# An antibody Fv against a nucleoside phosphorylase

The binder covers a surface of beta strands and adjoining loops on the pyrimidine/purine nucleoside phosphorylase of Cellvibrio japonicus. It is an antibody Fv with a heavy chain (HC) and a light chain (LC), each numbered sequentially rather than by an antibody scheme. Every structure and binding effect described here is predicted by computation, not measured.

Target sequence: MFKVNEYFDGAVKSIAFQTETLPATVGVMAKGSYEFGTSQKEYMTVVSGSLTVVLPGSDKAETFTQGQTFIVEANQRFNVTADVESSYLCCYE

Starting design: VH: QVQLQQSGPRLVRPSQTLSLTCAISGDSISGSLYWWSWIRQSPSRGLEWLGRTGNFILVFNDYAVSVKSRITVNPDTSRNQFTLQLNSVTPEDTALYYCAREDFSGFALDIWGQGTLVTVSS VL: QSALTQPASVSGSPGQSITISCTGTSSDIGRYNYVSWYQQHPDKAPKVLLYEVSKRPSGVSSRFSGSKSGNTASLTISGLQAEDQADYHCSSFGSGSQLVFGGGTKLTVL

Modelled complex:
Amino acid sequence: MFKVNEYFDGAVKSIAFQTETLPATVGVMAKGSYEFGTSQKEYMTVVSGSLTVVLPGSDKAETFTQGQTFIVEANQRFNVTADVESSYLCCYE
Amino acid sequence: QVQLQQSGPRLVRPSQTLSLTCAISGDSISGSLYWWSWIRQSPSRGLEWLGRTGNFILVFNDYAVSVKSRITVNPDTSRNQFTLQLNSVTPEDTALYYCAREDFSGFALDIWGQGTLVTVSS
Amino acid sequence: QSALTQPASVSGSPGQSITISCTGTSSDIGRYNYVSWYQQHPDKAPKVLLYEVSKRPSGVSSRFSGSKSGNTASLTISGLQAEDQADYHCSSFGSGSQLVFGGGTKLTVL
Repeated sequence: MFKVNEYFDGAVKSIAFQTETLPATVGVMAKGSYEFGTSQKEYMTVVSGSLTVVLPGSDKAETFTQGQTFIVEANQRFNVTADVESSYLCCYE
Repeated sequence: QVQLQQSGPRLVRPSQTLSLTCAISGDSISGSLYWWSWIRQSPSRGLEWLGRTGNFILVFNDYAVSVKSRITVNPDTSRNQFTLQLNSVTPEDTALYYCAREDFSGFALDIWGQGTLVTVSS
Repeated sequence: QSALTQPASVSGSPGQSITISCTGTSSDIGRYNYVSWYQQHPDKAPKVLLYEVSKRPSGVSSRFSGSKSGNTASLTISGLQAEDQADYHCSSFGSGSQLVFGGGTKLTVL
């Protein structure tokens, strides 16, 4: 029915679904630090918690909380720290 | 065809709350992946984005740093509208206020309301 | 601070091309490719001309084009016409999930 993705030995899990316009995932991250790679452009909106992110081309960490969005272009790598157990909506394009 | 129709008082006294409403027709506030935003315009500041709301998993709100301590933007799904409340206004909040639809993926303000001139004075 | 810088005014003659600049920082224009341009005639709401730096919505003339280099975005209007006389505003999505605007540019067609 729905696809479930697991990463980092189960510390990050997401469920894929289709919005009216873009494919998306809703995911959860345990407290911790992760490096992700992108194959598509990603619009990341924080649903709950706090994500501290070092985006491609930036030398500074930024912290995002509920309702805030950051974008990562396709074919990039970036670092995410979930400061607490967190959840997100990611739309792909 | 999507349209945004604004309503609310045009005169507000200092220290009071400025409240405006934006009614949506031709689209649903909870049925589309869009942000719904408030912007204001004054001669001294030009266009200034105030904040956005979205209702697509739960209610999301995101506000301009300059007004974050005083602003609330809320969806009203039963009336298909969204509101602006700006607390503790001063004469510097005098401006032409717009609501707009903001594209989720491009952050473009592609549909605007008609504008409401709000004067803050005694 | 994070406000984008535009020239206060520009002018051109019918048939000419003009360019309006919009300069920001690495926190906005330099951060992402989410620059939009709006045309505003007197007593009217702004109307989107371009989004994502260079994309045109349906119904917007191909005389309007956009580009970006580093922290500076540009709107170019070719084949200038009298009805292009208006105010032009740029915006950028940036850090902290903020949307910021330029100060606006008044275009006069002489």

Each mutant is made from the running best and compared with it, and its edits carry forward only if it comes out ahead.

## The strand face and target Glu62

Q: What does HC phenylalanine 60 to leucine do in CDR-H2?

A: The mutant comes out far ahead in the prediction and becomes the running best. The ring lies against target Thr45, Val47 and Gly67, whereas leucine keeps Val47 and reaches Gln66. HC Ile57 also gains target Val26, so a smaller hydrophobic side chain may let the loop settle better on the strands.

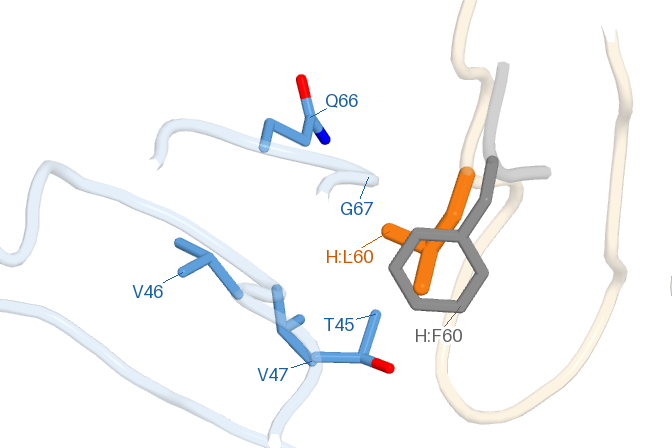
HC phenylalanine 60 to leucine, with the old side chain gray, the new one orange and target residues, including Thr45, Val47 and Gln66, blue. Here and below, any dashes link polar atoms that lie close in one sampled model; some don't hold up in repeat predictions, and the text doesn't count them.

Q: What about LC arginine 31 to glycine together with LC serine 95 to arginine?

A: This pair falls far behind in the prediction. Glycine gives up the salt bridge to target Glu62, and LC Arg95 forms one instead. LC Tyr32 loses its packing against target Ile71, and HC Leu33 leaves target Thr19. Relocating the bridge does not preserve the interface, though neither edit can be blamed alone.

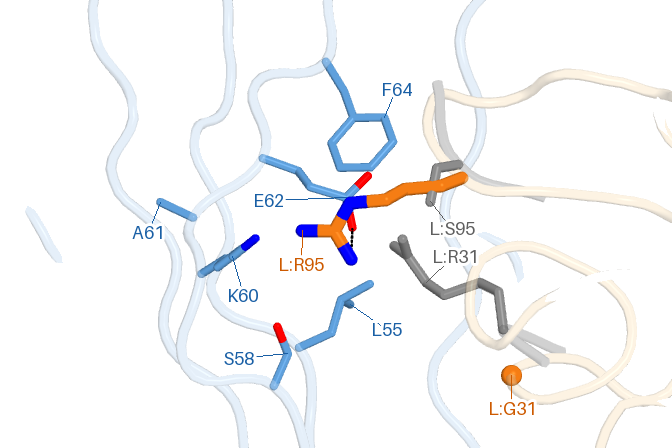
LC arginine 31 to glycine and serine 95 to arginine, with target Leu55, Glu62 and Phe64.

Q: How does HC serine 105 to lysine fare in CDR-H3?

A: It comes out slightly ahead in the prediction and is carried forward. The backbone hydrogen bond to target Tyr43 survives, while packing moves from Tyr43 to target Leu22. HC Phe104 now rests against Tyr43. Lysine's long carbon chain may supply useful nonpolar surface here.

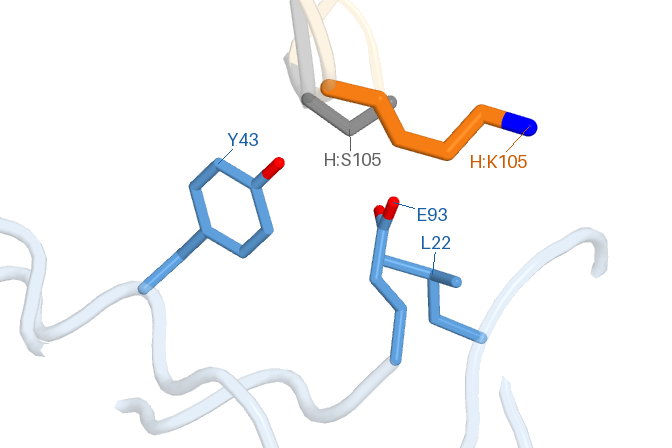
HC serine 105 to lysine, with target Leu22, Tyr43 and Glu93.

Q: What follows from LC arginine 31 to valine?

A: The prediction puts it level with the running best, so arginine stays. Valine loses the salt bridge to target Glu62 and only grazes target Leu55. This suggests that the bridge is dispensable, and that its removal alone does not explain the earlier glycine-containing mutant.

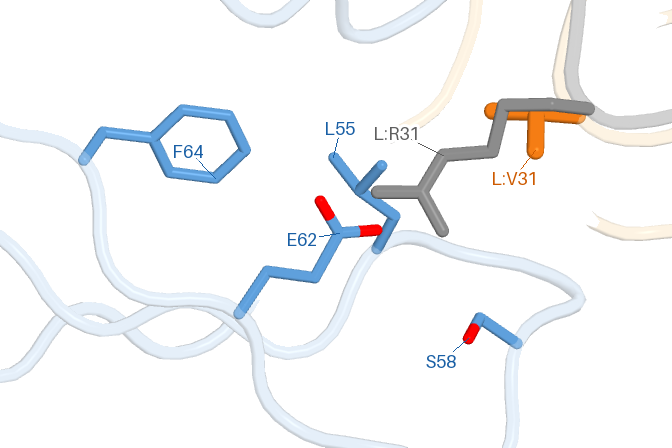
LC arginine 31 to valine, with target Leu55, Glu62 and Phe64.

Q: And LC serine 95 to histidine, in CDR-L3?

A: It comes out about even in the prediction and is not kept. Serine hardly reaches target Glu62, while histidine lies against it and forms a hydrogen bond. However, LC Gly96 loses its backbone bond to the same glutamate, so the changes may cancel.

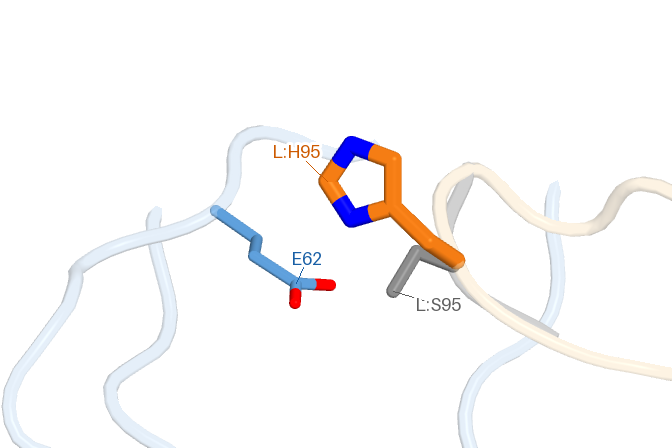
LC serine 95 to histidine, beside target Glu62.

## CDR-H3 and CDR-L3

Q: What happens with HC phenylalanine 107 to leucine?

A: The mutant ties in the prediction, and phenylalanine remains. The ring spans target Tyr43 and Ile71, but leucine reaches only Tyr43. HC Gly106 gains a backbone hydrogen bond to Tyr43, while LC Tyr32 and Tyr34 lose bonds to target Ile71 and Lys41, respectively. The site appears to tolerate a smaller hydrophobic residue.

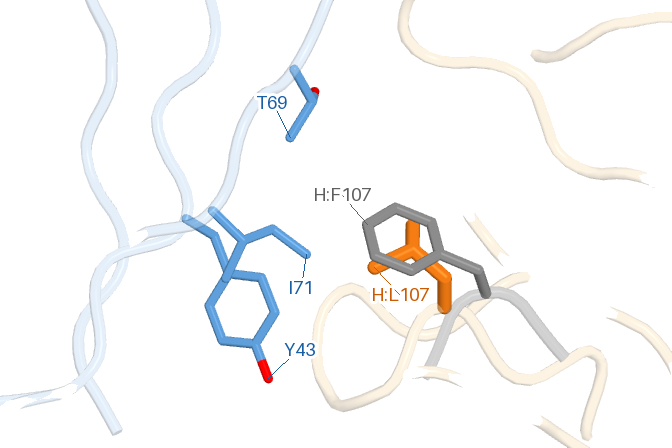
HC phenylalanine 107 to leucine, with target Tyr43, Thr69 and Ile71.

Q: How does LC phenylalanine 93 to methionine fare?

A: It comes out far behind in the prediction. Phenylalanine covers target Thr69 and Ile71, and methionine holds only Ile71. Farther off, HC Leu60 loses target Val47 and Gln66. The flat, rigid ring may seat the Fv on this strand in a way that a flexible chain cannot.

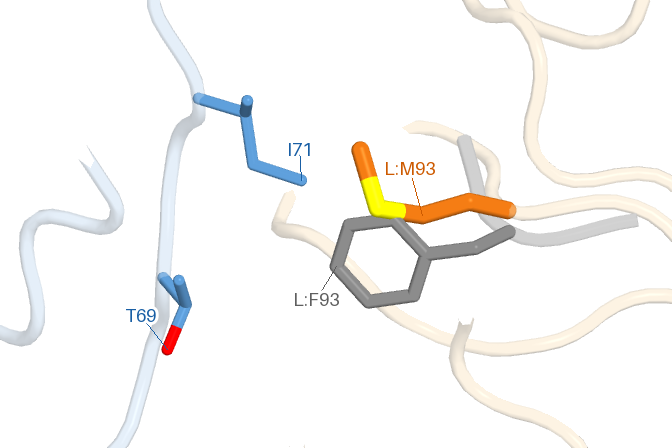
LC phenylalanine 93 to methionine, with target Thr69 and Ile71.

Q: What does LC serine 95 to lysine do?

A: The prediction is essentially unchanged, and the edit is dropped. Despite its opposite charge, lysine only brushes target Glu62, as serine does. HC Ser32 gains a hydrogen bond to target Glu20, while HC Leu33 loses target Thr19 and Cys91. A nearby positive charge does not guarantee a salt bridge.

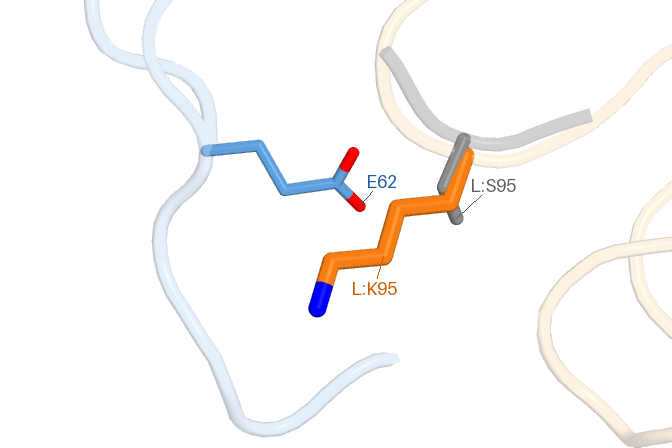
LC serine 95 to lysine, beside target Glu62.

Q: What about HC phenylalanine 104 to leucine?

A: This mutant draws level in the prediction, leaving the running best as it is. Leucine sits against target Tyr43 and Cys91 just as the ring does, although some LC polar contacts rearrange. Nonpolar bulk seems to be enough for this patch, with or without an aromatic ring.

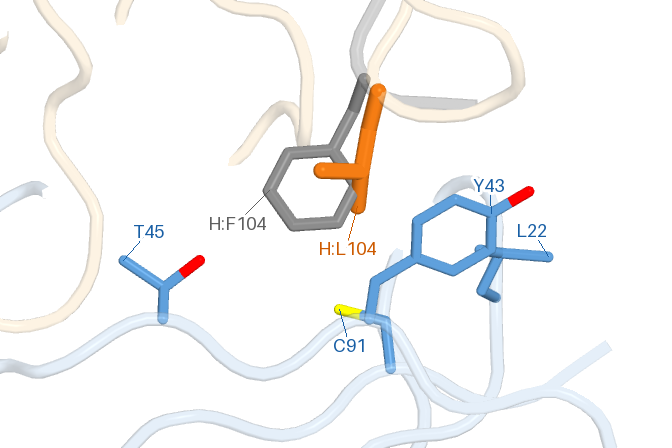
HC phenylalanine 104 to leucine, with target Leu22, Tyr43 and Cys91.

## Around target Glu20 and Glu62

Q: What follows from HC glycine 31 to tyrosine, in CDR-H1?

A: The mutant comes out behind in the prediction. Both residues merely skim target Glu20. Elsewhere, LC Tyr34 loses target Tyr43, and HC Asp27 approaches the like-charged Glu20. The same shifts accompany the previous, level mutant, so the contacts do not explain this result.

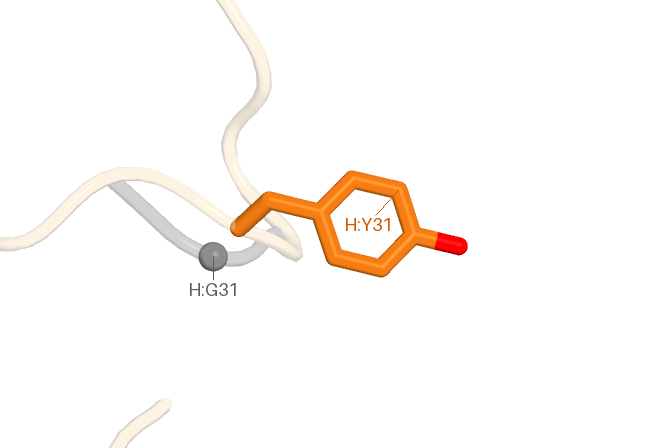
HC glycine 31 to tyrosine, with no target residue near enough to be drawn.

Q: And LC glycine 96 to tyrosine?

A: It finishes about even in the prediction, so glycine stays. The backbone hydrogen bond to target Glu62 persists, and the ring adds packing there. Meanwhile HC Leu33 loses target Cys91 and HC Phe104 loses target Tyr43, which may offset the added contact.

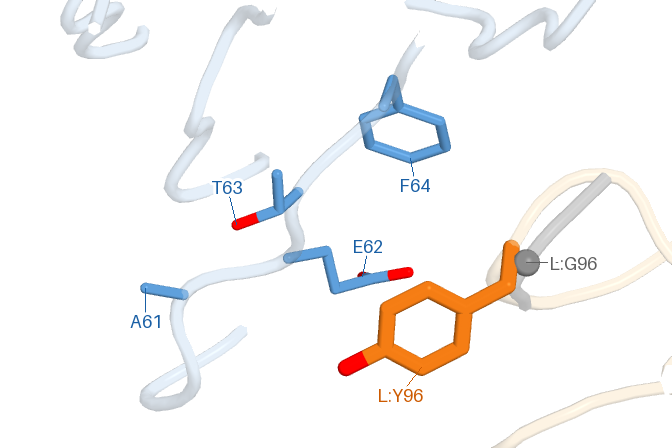
LC glycine 96 to tyrosine, with target Ala61, Glu62, Thr63 and Phe64.

Q: What does HC leucine 33 to threonine do?

A: The prediction places it behind the running best. Leucine touches target Thr19, Leu22 and Cys91, linking a loop to a strand. The shorter, more polar threonine reaches only Thr19 and Glu20 in that loop. It probably covers the nonpolar patch around Leu22 less well.

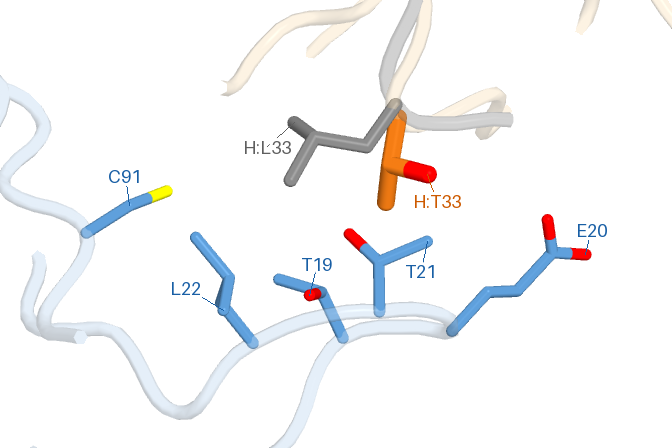
HC leucine 33 to threonine, with target Thr19, Glu20, Leu22 and Cys91.

## The heavy-chain loops

Q: What happens when HC isoleucine 57 to methionine accompanies HC phenylalanine 104 to asparagine?

A: Together they come out far behind in the prediction. Beforehand, HC Ile57 contacts target Val26 and Leu89, and HC Phe104 contacts target Tyr43 and Cys91. The mutant cannot be placed reliably on the target, so its contacts are unknown. Disturbing two hydrophobic patches is a plausible cause, but the edits cannot be separated.

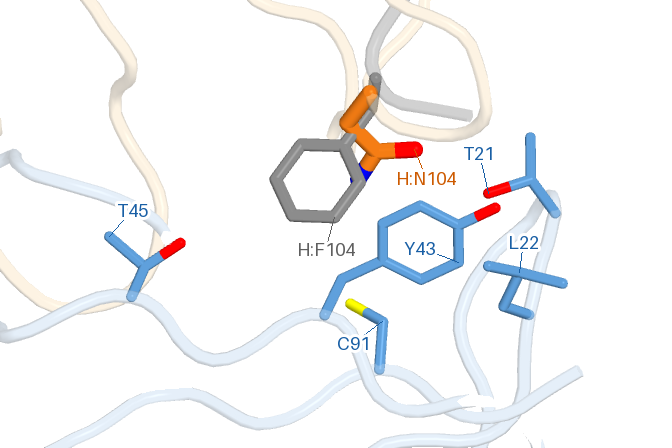
HC phenylalanine 104 to asparagine, with target Leu22, Tyr43 and Cys91.

Q: How does HC valine 59 to arginine fare?

A: It lands far behind in the prediction. Valine scarcely meets target Gln66, and arginine finds no lasting partner. Contacts shift in CDR-H1, where HC Trp35 loses target Thr45 and HC Leu33 trades target Thr19 and Cys91 for Thr21. The effect may be indirect, with valine supporting the arrangement of the loops.

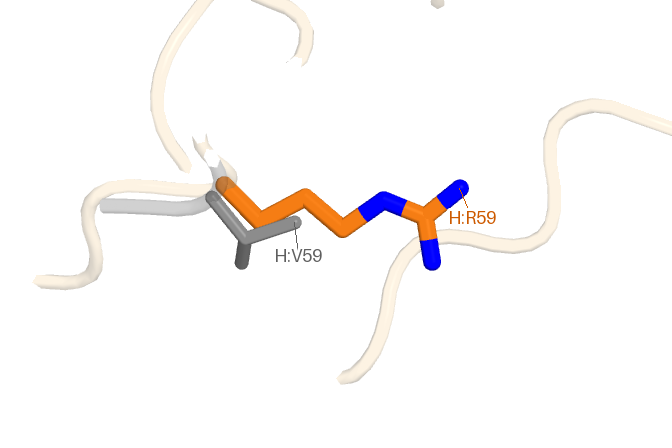
HC valine 59 to arginine, with no target residue near enough to be drawn.

Q: What about HC glycine 31 to lysine?

A: This edit comes out level in the prediction and is left out. Like glycine, lysine makes only glancing contact with target Glu20, and no salt bridge forms. Some packing is lost elsewhere, including HC Phe107 against target Ile71, without an evident cost.

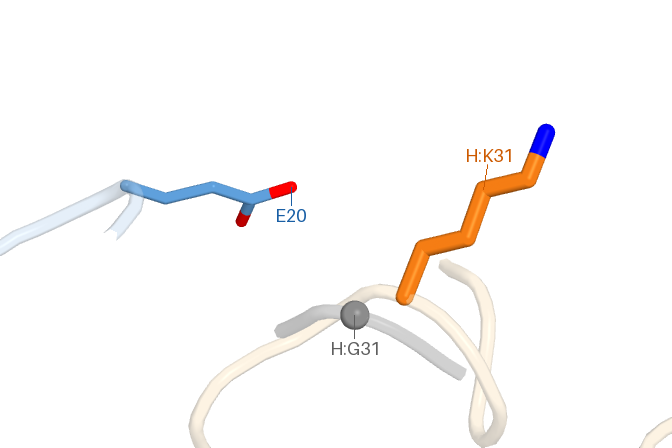
HC glycine 31 to lysine, beside target Glu20.

Q: What follows from HC phenylalanine 104 to glutamine?

A: The mutant falls behind in the prediction. Glutamine leaves target Tyr43 and Cys91 to form a hydrogen bond with target Thr21 and lie against Leu22. Since leucine keeps the original contacts and stays level, the likely lesson is that a polar amide is a poor substitute for hydrophobic cover here.

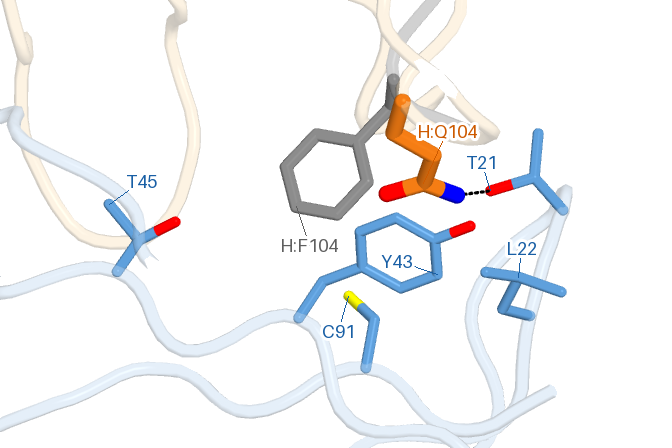
HC phenylalanine 104 to glutamine, with target Thr21, Leu22, Tyr43 and Cys91.

Q: What does HC glycine 31 to histidine do?

A: The prediction shows a tie, and glycine is retained. Histidine turns a marginal contact with target Glu20 into a hydrogen bond, and HC Ser32 bonds there too. Yet HC Leu33 loses target Thr19 and Cys91, and HC Leu60 loses target Val47. Polar gains may simply balance lost packing.

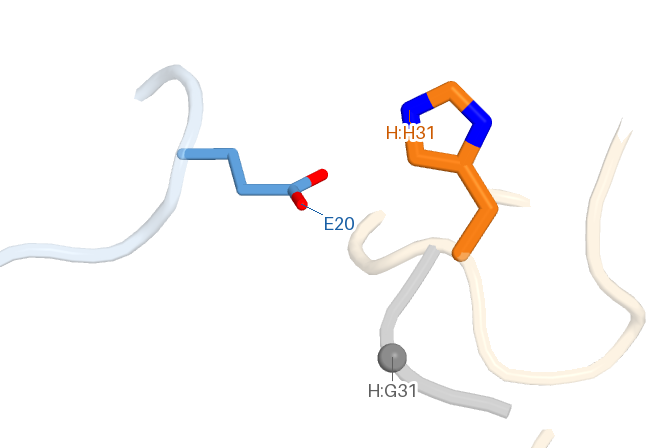
HC glycine 31 to histidine beside target Glu20, with the old binder laid onto the new pose.

Q: What about HC leucine 58 to phenylalanine together with LC serine 95 to arginine?

A: The pair comes out ahead in the prediction and becomes the running best. HC Phe58 keeps target Val47 and adds Val26, while HC Ile57 moves from target Val26 and Leu89 to Phe17. LC Arg95 lies against target Glu62, which serine hardly reaches, but forms no salt bridge. Broader packing at either site could account for the gain, as neither edit is tested alone.

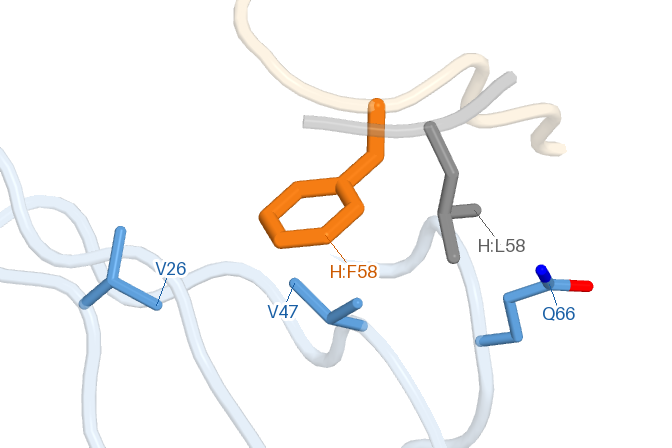
HC leucine 58 to phenylalanine, with target Val26, Val47 and Gln66.

## The whole interface

This last mutant is the overall best, far ahead of the start in the prediction and with a confidently modelled interface. It carries HC leucine 58 to phenylalanine, HC phenylalanine 60 to leucine, HC serine 105 to lysine and LC serine 95 to arginine.

Final design: VH: QVQLQQSGPRLVRPSQTLSLTCAISGDSISGSLYWWSWIRQSPSRGLEWLGRTGNFIFVLNDYAVSVKSRITVNPDTSRNQFTLQLNSVTPEDTALYYCAREDFKGFALDIWGQGTLVTVSS VL: QSALTQPASVSGSPGQSITISCTGTSSDIGRYNYVSWYQQHPDKAPKVLLYEVSKRPSGVSSRFSGSKSGNTASLTISGLQAEDQADYHCSSFGRGSQLVFGGGTKLTVL

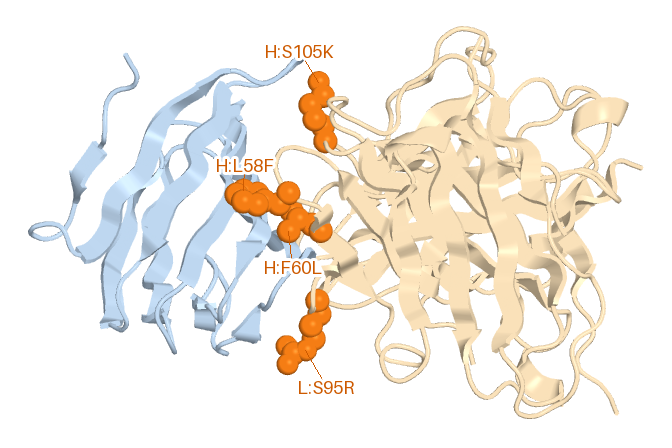
The final complex, with the target pale blue, the binder pale orange and the side chains that differ from the start as orange spheres.

The predictions favor well-fitted hydrophobic cover of the target's strands. Near target Val47, leucine at HC 60 is the clearest single gain, and phenylalanine at HC 58 is favored when paired with arginine at LC 95. Around target Leu22, Tyr43 and Cys91, they favor leucine at HC 33, phenylalanine or leucine at HC 104 and, slightly, lysine at HC 105. Over target Thr69 and Ile71, they favor phenylalanine at LC 93. LC Tyr32 and Tyr34 add hydrogen bonds, and HC Trp35 and Phe56 add packing, though no mutant tests them.

The predictions argue against threonine at HC 33, polar amides at HC 104 and methionine at LC 93. Tyrosine at HC 31 and arginine at HC 59 are also disfavored, even though those positions make little contact. Single edits that add a charge or hydrogen bond near target Glu20 or Glu62 bring no predicted advantage, so the fit of the nonpolar side chains appears to matter more.